The target is a RimJ/RimL family protein N-acetyltransferase from Streptosporangiales. Its binding site combines a broad hydrophobic surface, rich in phenylalanine and leucine, with loops that expose their backbone. The binder is a 66-residue miniprotein.

Target sequence: MVLIAHLETRQVALQPAEAADGLSFYQLLLRLGLHSLPSMESFLKSFEERPETLAAVFAIRLRENGELLGFGSLQERDRAGHIQVGLFMETERVRRGVGAEAMMLLVNYAFAVWPELRKVYFLTTDASLPRFGSALLATPREASLPAHVFFRGRLWDLHFYAVGRGEWERVGARLLGRLAGVAGV

Starting binder: DDYDYRLRLRNKRGRDYYIYIDDYSIVIYDEDGDEVFRYERRDGRKFNFFSALFFLLNILQLLRLD

Backbone model:
Amino acid sequence: MVLIAHLETRQVALQPAEAADGLSFYQLLLRLGLHSLPSMESFLKSFEERPETLAAVFAIRLRENGELLGFGSLQERDRAGHIQVGLFMETERVRRGVGAEAMMLLVNYAFAVWPELRKVYFLTTDASLPRFGSALLATPREASLPAHVFFRGRLWDLHFYAVGRGEWERVGARLLGRLAGVAGV
Amino acid sequence: DDYDYRLRLRNKRGRDYYIYIDDYSIVIYDEDGDEVFRYERRDGRKFNFFSALFFLLNILQLLRLD
């Protein structure tokens, strides 16, 4: 199946991060309350020269008004055919489903751009439910590291959820096509 | 010193957390000095600043440090 590398739905757009987006990212970190960051100059240089393990970074914007909602990442691409997805949304509850749509766009992009990829991993703990959509919540939990994350006086399992290419092509890509407004899905 | 990066997070309720990152770990202490988060990487891969940052952002979002 040939996947279309959708970068937007009707609600949300993924914009490949450019060097100039480093400033927006830095400002977002400051708004989160992160202090003692490297200097802005050092951060921007590192963002421009980002490491090979960070295979893609996207600014996530609301299509309605261009508002920056957060950043998405695809990292740790491996010769064994897997990659790890990350999603951070500052205002995820402002529009229902925007986080889920952003996650679907990221997963789809990974499979569309790297034909050899077989799996996209998302990591989470028992402490939280994924907030990125019901399709990802139905994803098989492929592995767990028991008692691997210490948080608030407890040990939590770290779970690896795997979205498989076959499963994505069968179900996810079709759903995303409808959300991106592609006729004839 | 012992860590590659040292960050401070002030959440929306005004509480401070101290974040320490080295090649293979992320540790967070609250303002009382109690350890509230620890993750040690077991896959032999080193954190760089951005891989640690994105991991941290995902964990903070999922764990709701407030």
């Amino acid at each position: 199946m040939v996947l279309i590398a959708h970068l937007e739905t009707r609600q949300v757009a993924l914009q490949p991060a450019e060097a100039a987006d480093g400033l927006s990212f830095y400002q977002l970190l400051l708004r989160l309350g992160l202090h003692s960051l490297p200097s802005m100059e050092s951060f921007l240089k590192s963002f421009e020269e980002r490491p090979e393990t960070l295979a893609a970074v996207f600014a996530i914007r609301l299509r309605e008004n261009g508002e920056l909602l957060g950043f998405g990442s695809l990292q740790e691409r491996d010769r064994a055919g897997h990659i790890q997805v990350g999603l951070f949304m500052e205002t995820e509850r402002v529009r229902r489903g925007v986080g889920a749509e952003a996650m679907m766009l990221l997963v789809n992009y990974a499979f569309a751009v790297w034909p050899e990829l077989r799996k996209v991993y998302f990591l989470t703990t028992d402490a939280s439910l994924p907030r990125f959509g019901s399709a990802l919540l139905a994803t098989p939990r492929e592995a767990s590291l028991p008692a691997h994350v210490f948080f608030r006086g407890r040990l939590w399992d770290l779970h690896f959820y795997a979205v498989g290419r076959g499963e994505w092509e069968r179900v996810g890509a079709r759903l995303l096509g409808r959300l991106a407004g592609v006729a004839g899905v | 010193d012992d860590y590659d990066y040292r960050l401070r997070l002030r959440n929306k309720r005004g509480r401070d957390y101290y974040i320490y990152i080295d090649d293979y770990s992320i540790v967070i202490y609250d303002e009382d000095g109690d350890e509230v988060f620890r993750y040690e990487r077991r896959d032999g891969r080193k954190f760089n600043f951005f891989s640690a940052l994105f991991f941290l952002l995902n964990i903070l979002q999922l764990l709701r440090l407030d």

All structures and binding outcomes here come from computation, not measurement. Each design edits the incumbent, the best binder so far.

## Design 1

What does F50M do in the binder's helix?

Prediction: Binding is improved. Methionine keeps phenylalanine's contacts with target F25, F43, S46, F47 and L54, and its flexible chain may fit this largely aromatic pocket more comfortably. F50M is carried forward.

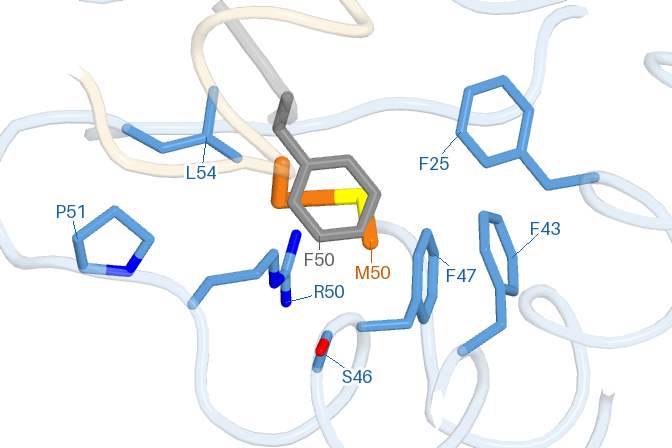
F50M, with the old side chain gray, the new one orange and target residues, including F25, F43 and F47, blue. These views use one predicted model apiece and draw its polar contacts as dashes; some don't hold up in repeat predictions, and the text doesn't count them.

## Design 2

What about E35L, in a binder loop?

Prediction: Affinity rises. The glutamate has no stable contact in the incumbent, and leucine only grazes target F150. Removing a charge near that ring may help, but the contacts explain little. E35L joins the incumbent.

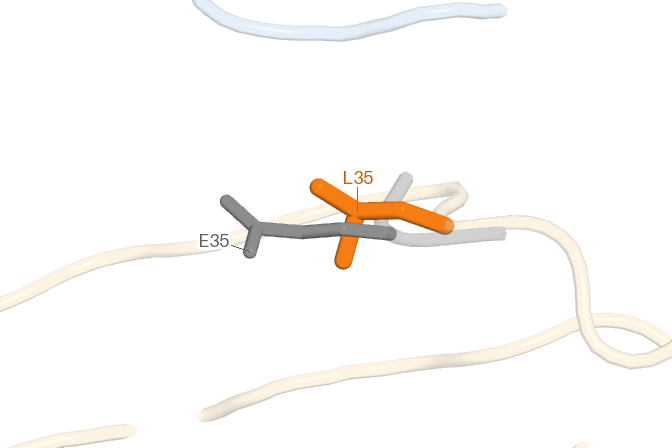
E35L, with no target residue close enough to draw.

## Design 3

How does Q61F fare in the helix?

Prediction: Binding is reduced. Glutamine lies against target F88 and hydrogen-bonds to the backbone of M89. Phenylalanine adds packing with target L87, M89 and R131 but cannot make that bond, and binder F55 and L62 lose touch with target L123. These losses may outweigh the gain, and the incumbent stays.

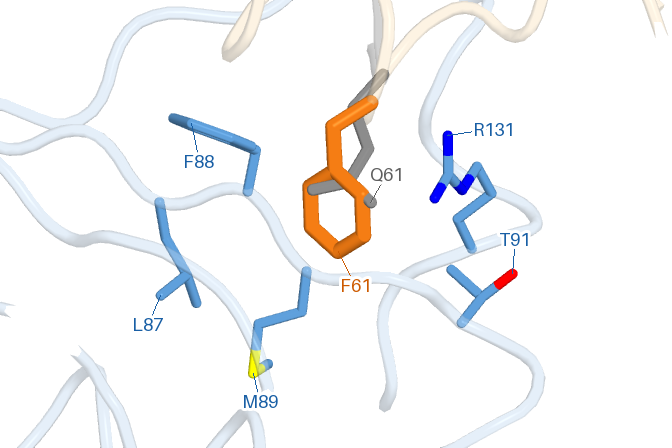
Q61F beside target L87, F88, M89 and R131.

## Design 4

What follows from L62Q, one position along?

Prediction: Affinity falls sharply. Leucine packs against target L123 and T124. Glutamine hydrogen-bonds to T124 and the backbone of L123 and T125, but gives up the L123 packing. The new bonds may not repay the cost of burying a polar group. The edit is dropped.

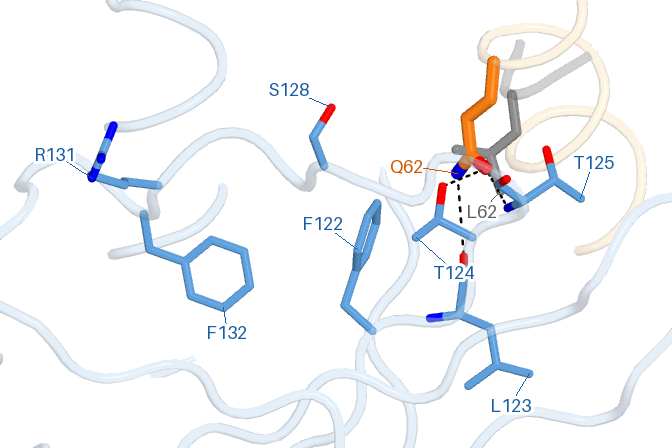
L62Q among target L123, T124, T125 and S128.

## Design 5

Does R8K matter in the binder's first strand?

Prediction: It greatly weakens binding. Both residues pair with target H35 backbone to backbone, but only arginine also packs against it. Arginine's flat guanidinium may suit the histidine ring, though this is a small difference for so large an effect. R8 stays.

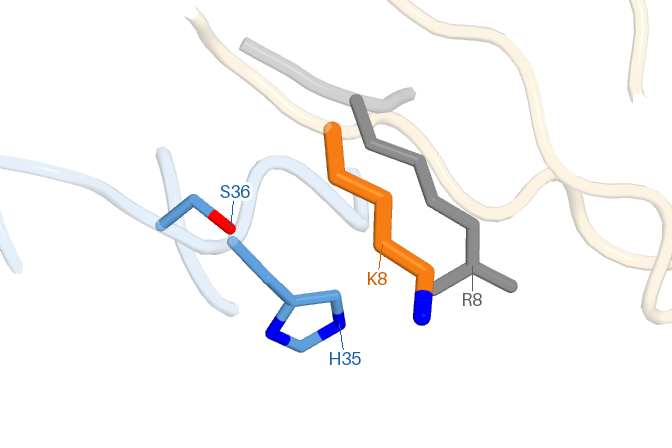
R8K beside target H35 and S36.

## Design 6

What happens with F49W in the helix?

Prediction: This is a much poorer binder. Tryptophan touches target P38 and F43 just as phenylalanine does, but neighboring binder M50 loses target F25 and R50. The larger ring may shift the helix, and it is not kept.

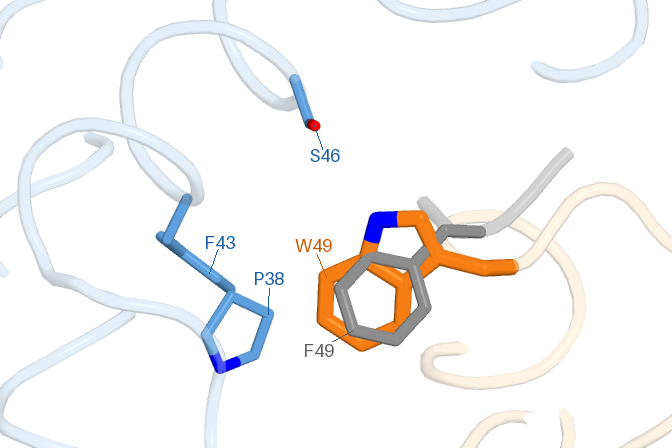
F49W against target P38, F43 and S46.

## Design 7

How does M50L compare with the incumbent?

Prediction: Binding is greatly reduced. Leucine retains target R50 and L54 but loses F25, F43, S46 and F47. Methionine and phenylalanine both reach those residues, suggesting that leucine's shorter, branched shape fits poorly. M50 remains.

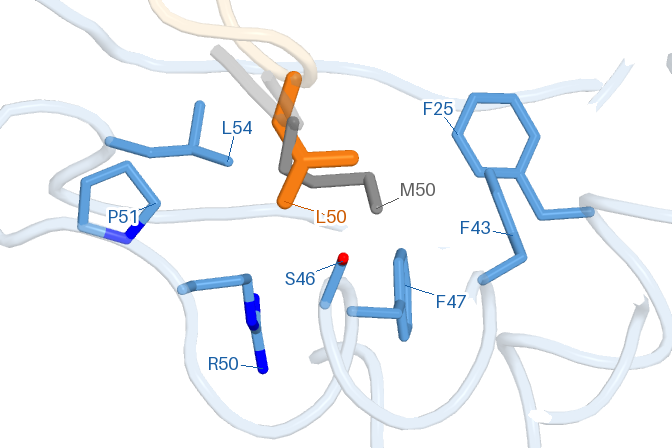
M50L amid target F25, F43, F47, R50 and L54.

## Design 8

What is the effect of I19V in the binder's second strand?

Prediction: Affinity drops steeply. Isoleucine only brushes target L34, and valine makes no lasting contact. That hardly explains the drop, although the missing methyl group might loosen the binder's own core. The incumbent stands.

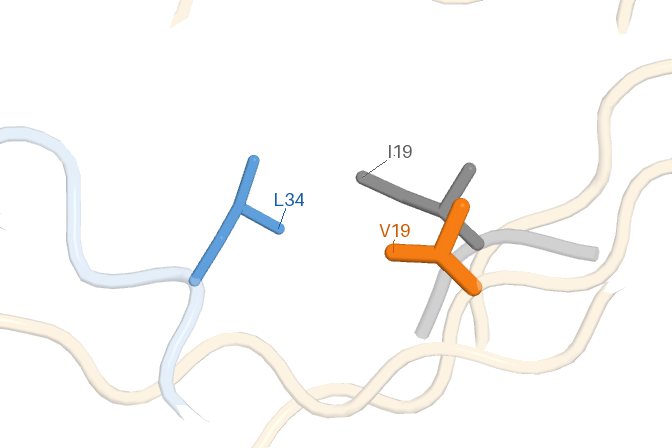
I19V near target L34.

## Design 9

What does L62P do to the helix's contribution?

Prediction: The design binds more weakly. Proline rests on target S128, giving up leucine's backbone hydrogen bond to it and the packing on L123 and T124. Lacking an amide hydrogen, proline may also distort the helix. L62 is retained.

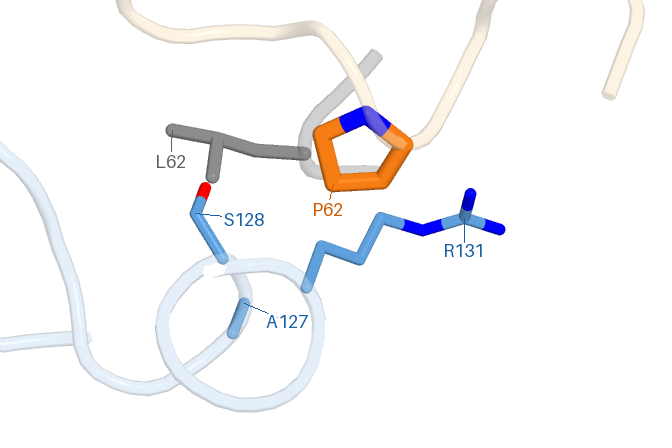
L62P near target A127, S128 and R131, with the old binder laid onto the new pose.

## Design 10

What if R8K is paired with E40P in the binder's fourth strand?

Prediction: Binding is reduced. Lysine again keeps the backbone pairing with target H35 but loses the packing. Neither residue at binder position 40 makes a steady contact, so it is unclear why the loss is milder than with R8K alone. Neither edit is kept.

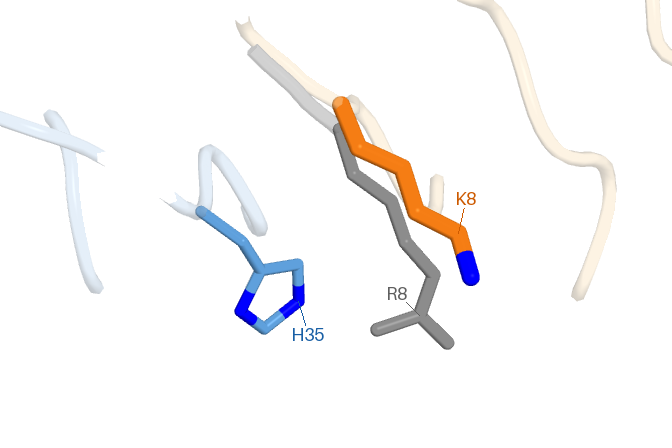
R8K beside target H35.

## Design 11

How do F37Y in the fourth strand and N48L just before the helix fare together?

Prediction: They weaken binding severely. In the incumbent, F37 packs against target V149 and N48 against target P51. The variant has no reliable placement on the target, so neither the added hydroxyl nor the lost amide can be singled out. Both edits are discarded.

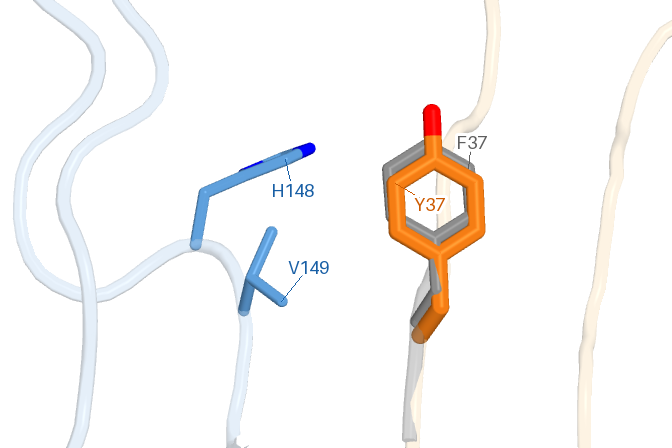
F37Y near target H148 and V149, with the variant laid onto the earlier design's pose.

## Design 12

What comes of combining N48T with L62Q?

Prediction: Binding is essentially unchanged. Threonine only skims target P51 and T53, where asparagine packs on P51. Glutamine again trades packing on target L123 for backbone hydrogen bonds. N48T seems to offset the large cost of L62Q, though the contacts do not show how. The incumbent stays.

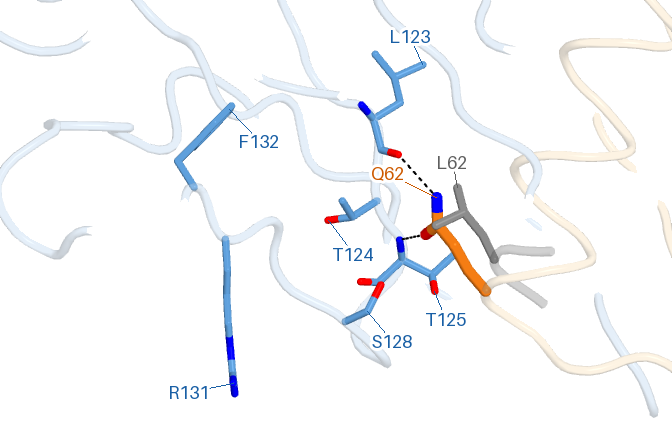
L62Q beside target L123, T124 and T125.

## Design 13

What about Q61F together with D66I at the binder's C-terminus?

Prediction: The design binds more tightly. Phenylalanine again exchanges the hydrogen bond to target M89 for wider packing across L87, F88, M89 and R131. Isoleucine settles against target L32 and F88, which aspartate scarcely reaches.

Since Q61F alone lowers predicted affinity, adding D66I makes the difference, plausibly by replacing a charge with a nonpolar group beside hydrophobic residues. D66I is not tested alone, so the two may depend on each other. Both are carried forward.

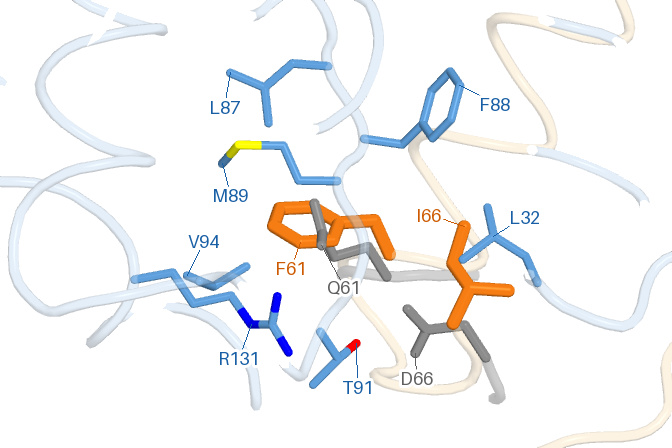
Q61F and D66I against target L32, L87, F88, M89 and R131.

## Design 14

What does E40P do by itself?

Prediction: Affinity falls. Neither glutamate nor proline holds a contact with the target, so any cause is probably indirect, perhaps strain on the binder's strand. E40 stays.

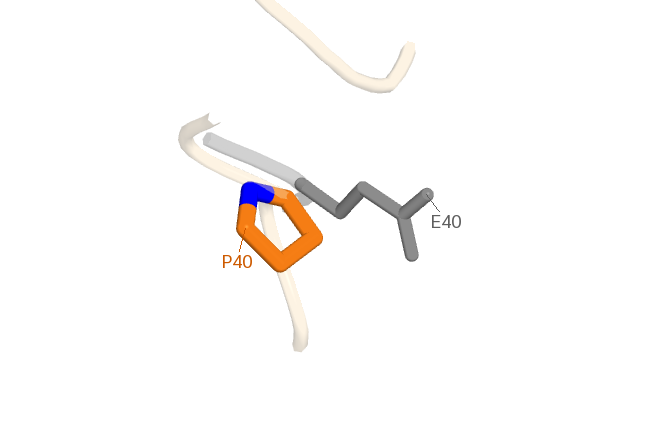
E40P, with no target residue within drawing range.

## Design 15

What happens with L57K and N58Y, neighbors in the helix?

Prediction: This is a far poorer binder, with no dependable bound structure. In the incumbent, L57 nestles against target F25, L29 and F88, while N58 sits on target G86 and hydrogen-bonds to the backbone of L87. A buried charge or a crowded ring could each be responsible. Neither edit is adopted.

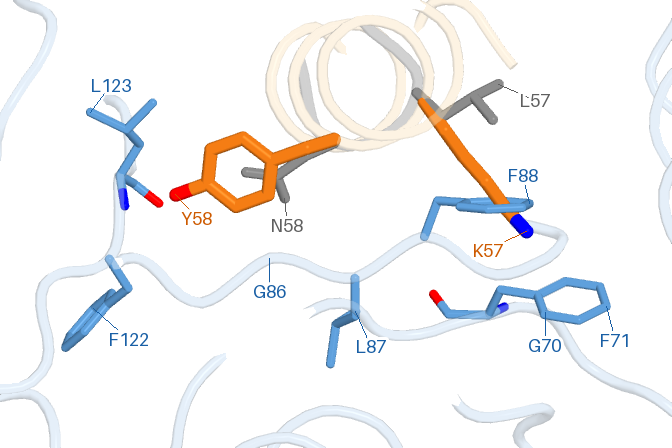
L57K and N58Y near target F71, G86, L87 and F88, with the variant laid onto the earlier design's pose.

## Design 16

How does R8K fare alongside S51D in the helix?

Prediction: Affinity stays about level. Lysine preserves the backbone pairing with target H35. Aspartate keeps serine's backbone hydrogen bond to target Q75 and adds side-chain bonds to T53 and Q75, but brings its charge near target E76. These effects may cancel, although neither edit is tested alone on this incumbent. Neither is kept.

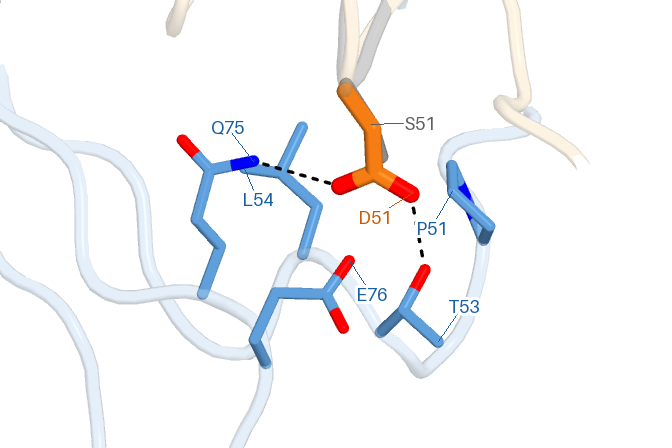
S51D among target T53, Q75 and E76.

## The resulting binder

Design 13 is the best overall. It carries F50M, E35L, Q61F and D66I, and is a far better predicted binder than the start, with a confidently modelled interface.

Final binder: DDYDYRLRLRNKRGRDYYIYIDDYSIVIYDEDGDLVFRYERRDGRKFNFMSALFFLLNILFLLRLI

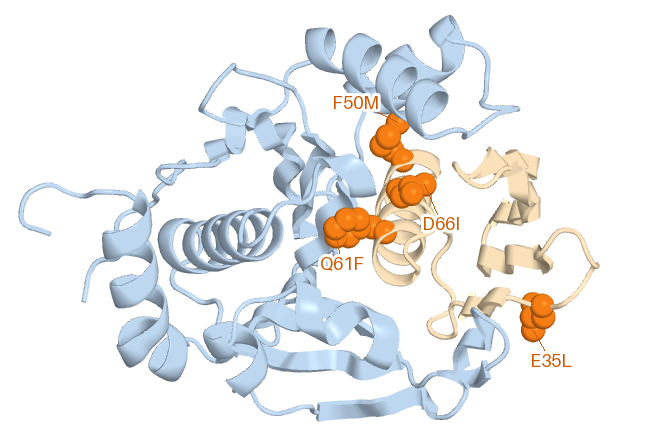
The final complex, with the target pale blue, the binder pale orange and side chains that differ from the start as orange spheres.

## What does this target want from a binder?

The predictions favor a largely hydrophobic helix flanked by strands that hydrogen-bond to the target's backbone. Binder F49, M50, L53, F54 and L57 cover the surface around target F25, F43 and L54. Position 49 prefers phenylalanine to tryptophan, and position 50 prefers methionine to phenylalanine and especially to leucine.

Further along, N58 offers a compact amide to the backbone of target L87, and leucine at 62 covers target L123 and T124. Phenylalanine at 61 is favored when paired with isoleucine at 66, both meeting target F88.

Binder R8 and R10 pair with the backbone of target H35 and G33, while V36 and R38 bond to target F150 and H148. Arginine is the safer choice at 8, isoleucine at 19 and leucine at 35.

The predictions disfavor proline at 40 or 62, glutamine at 62 on its own, and the pairs F37Y with N48L and L57K with N58Y. They also favor judging edits in combination, since the same edit can fare differently with a partner.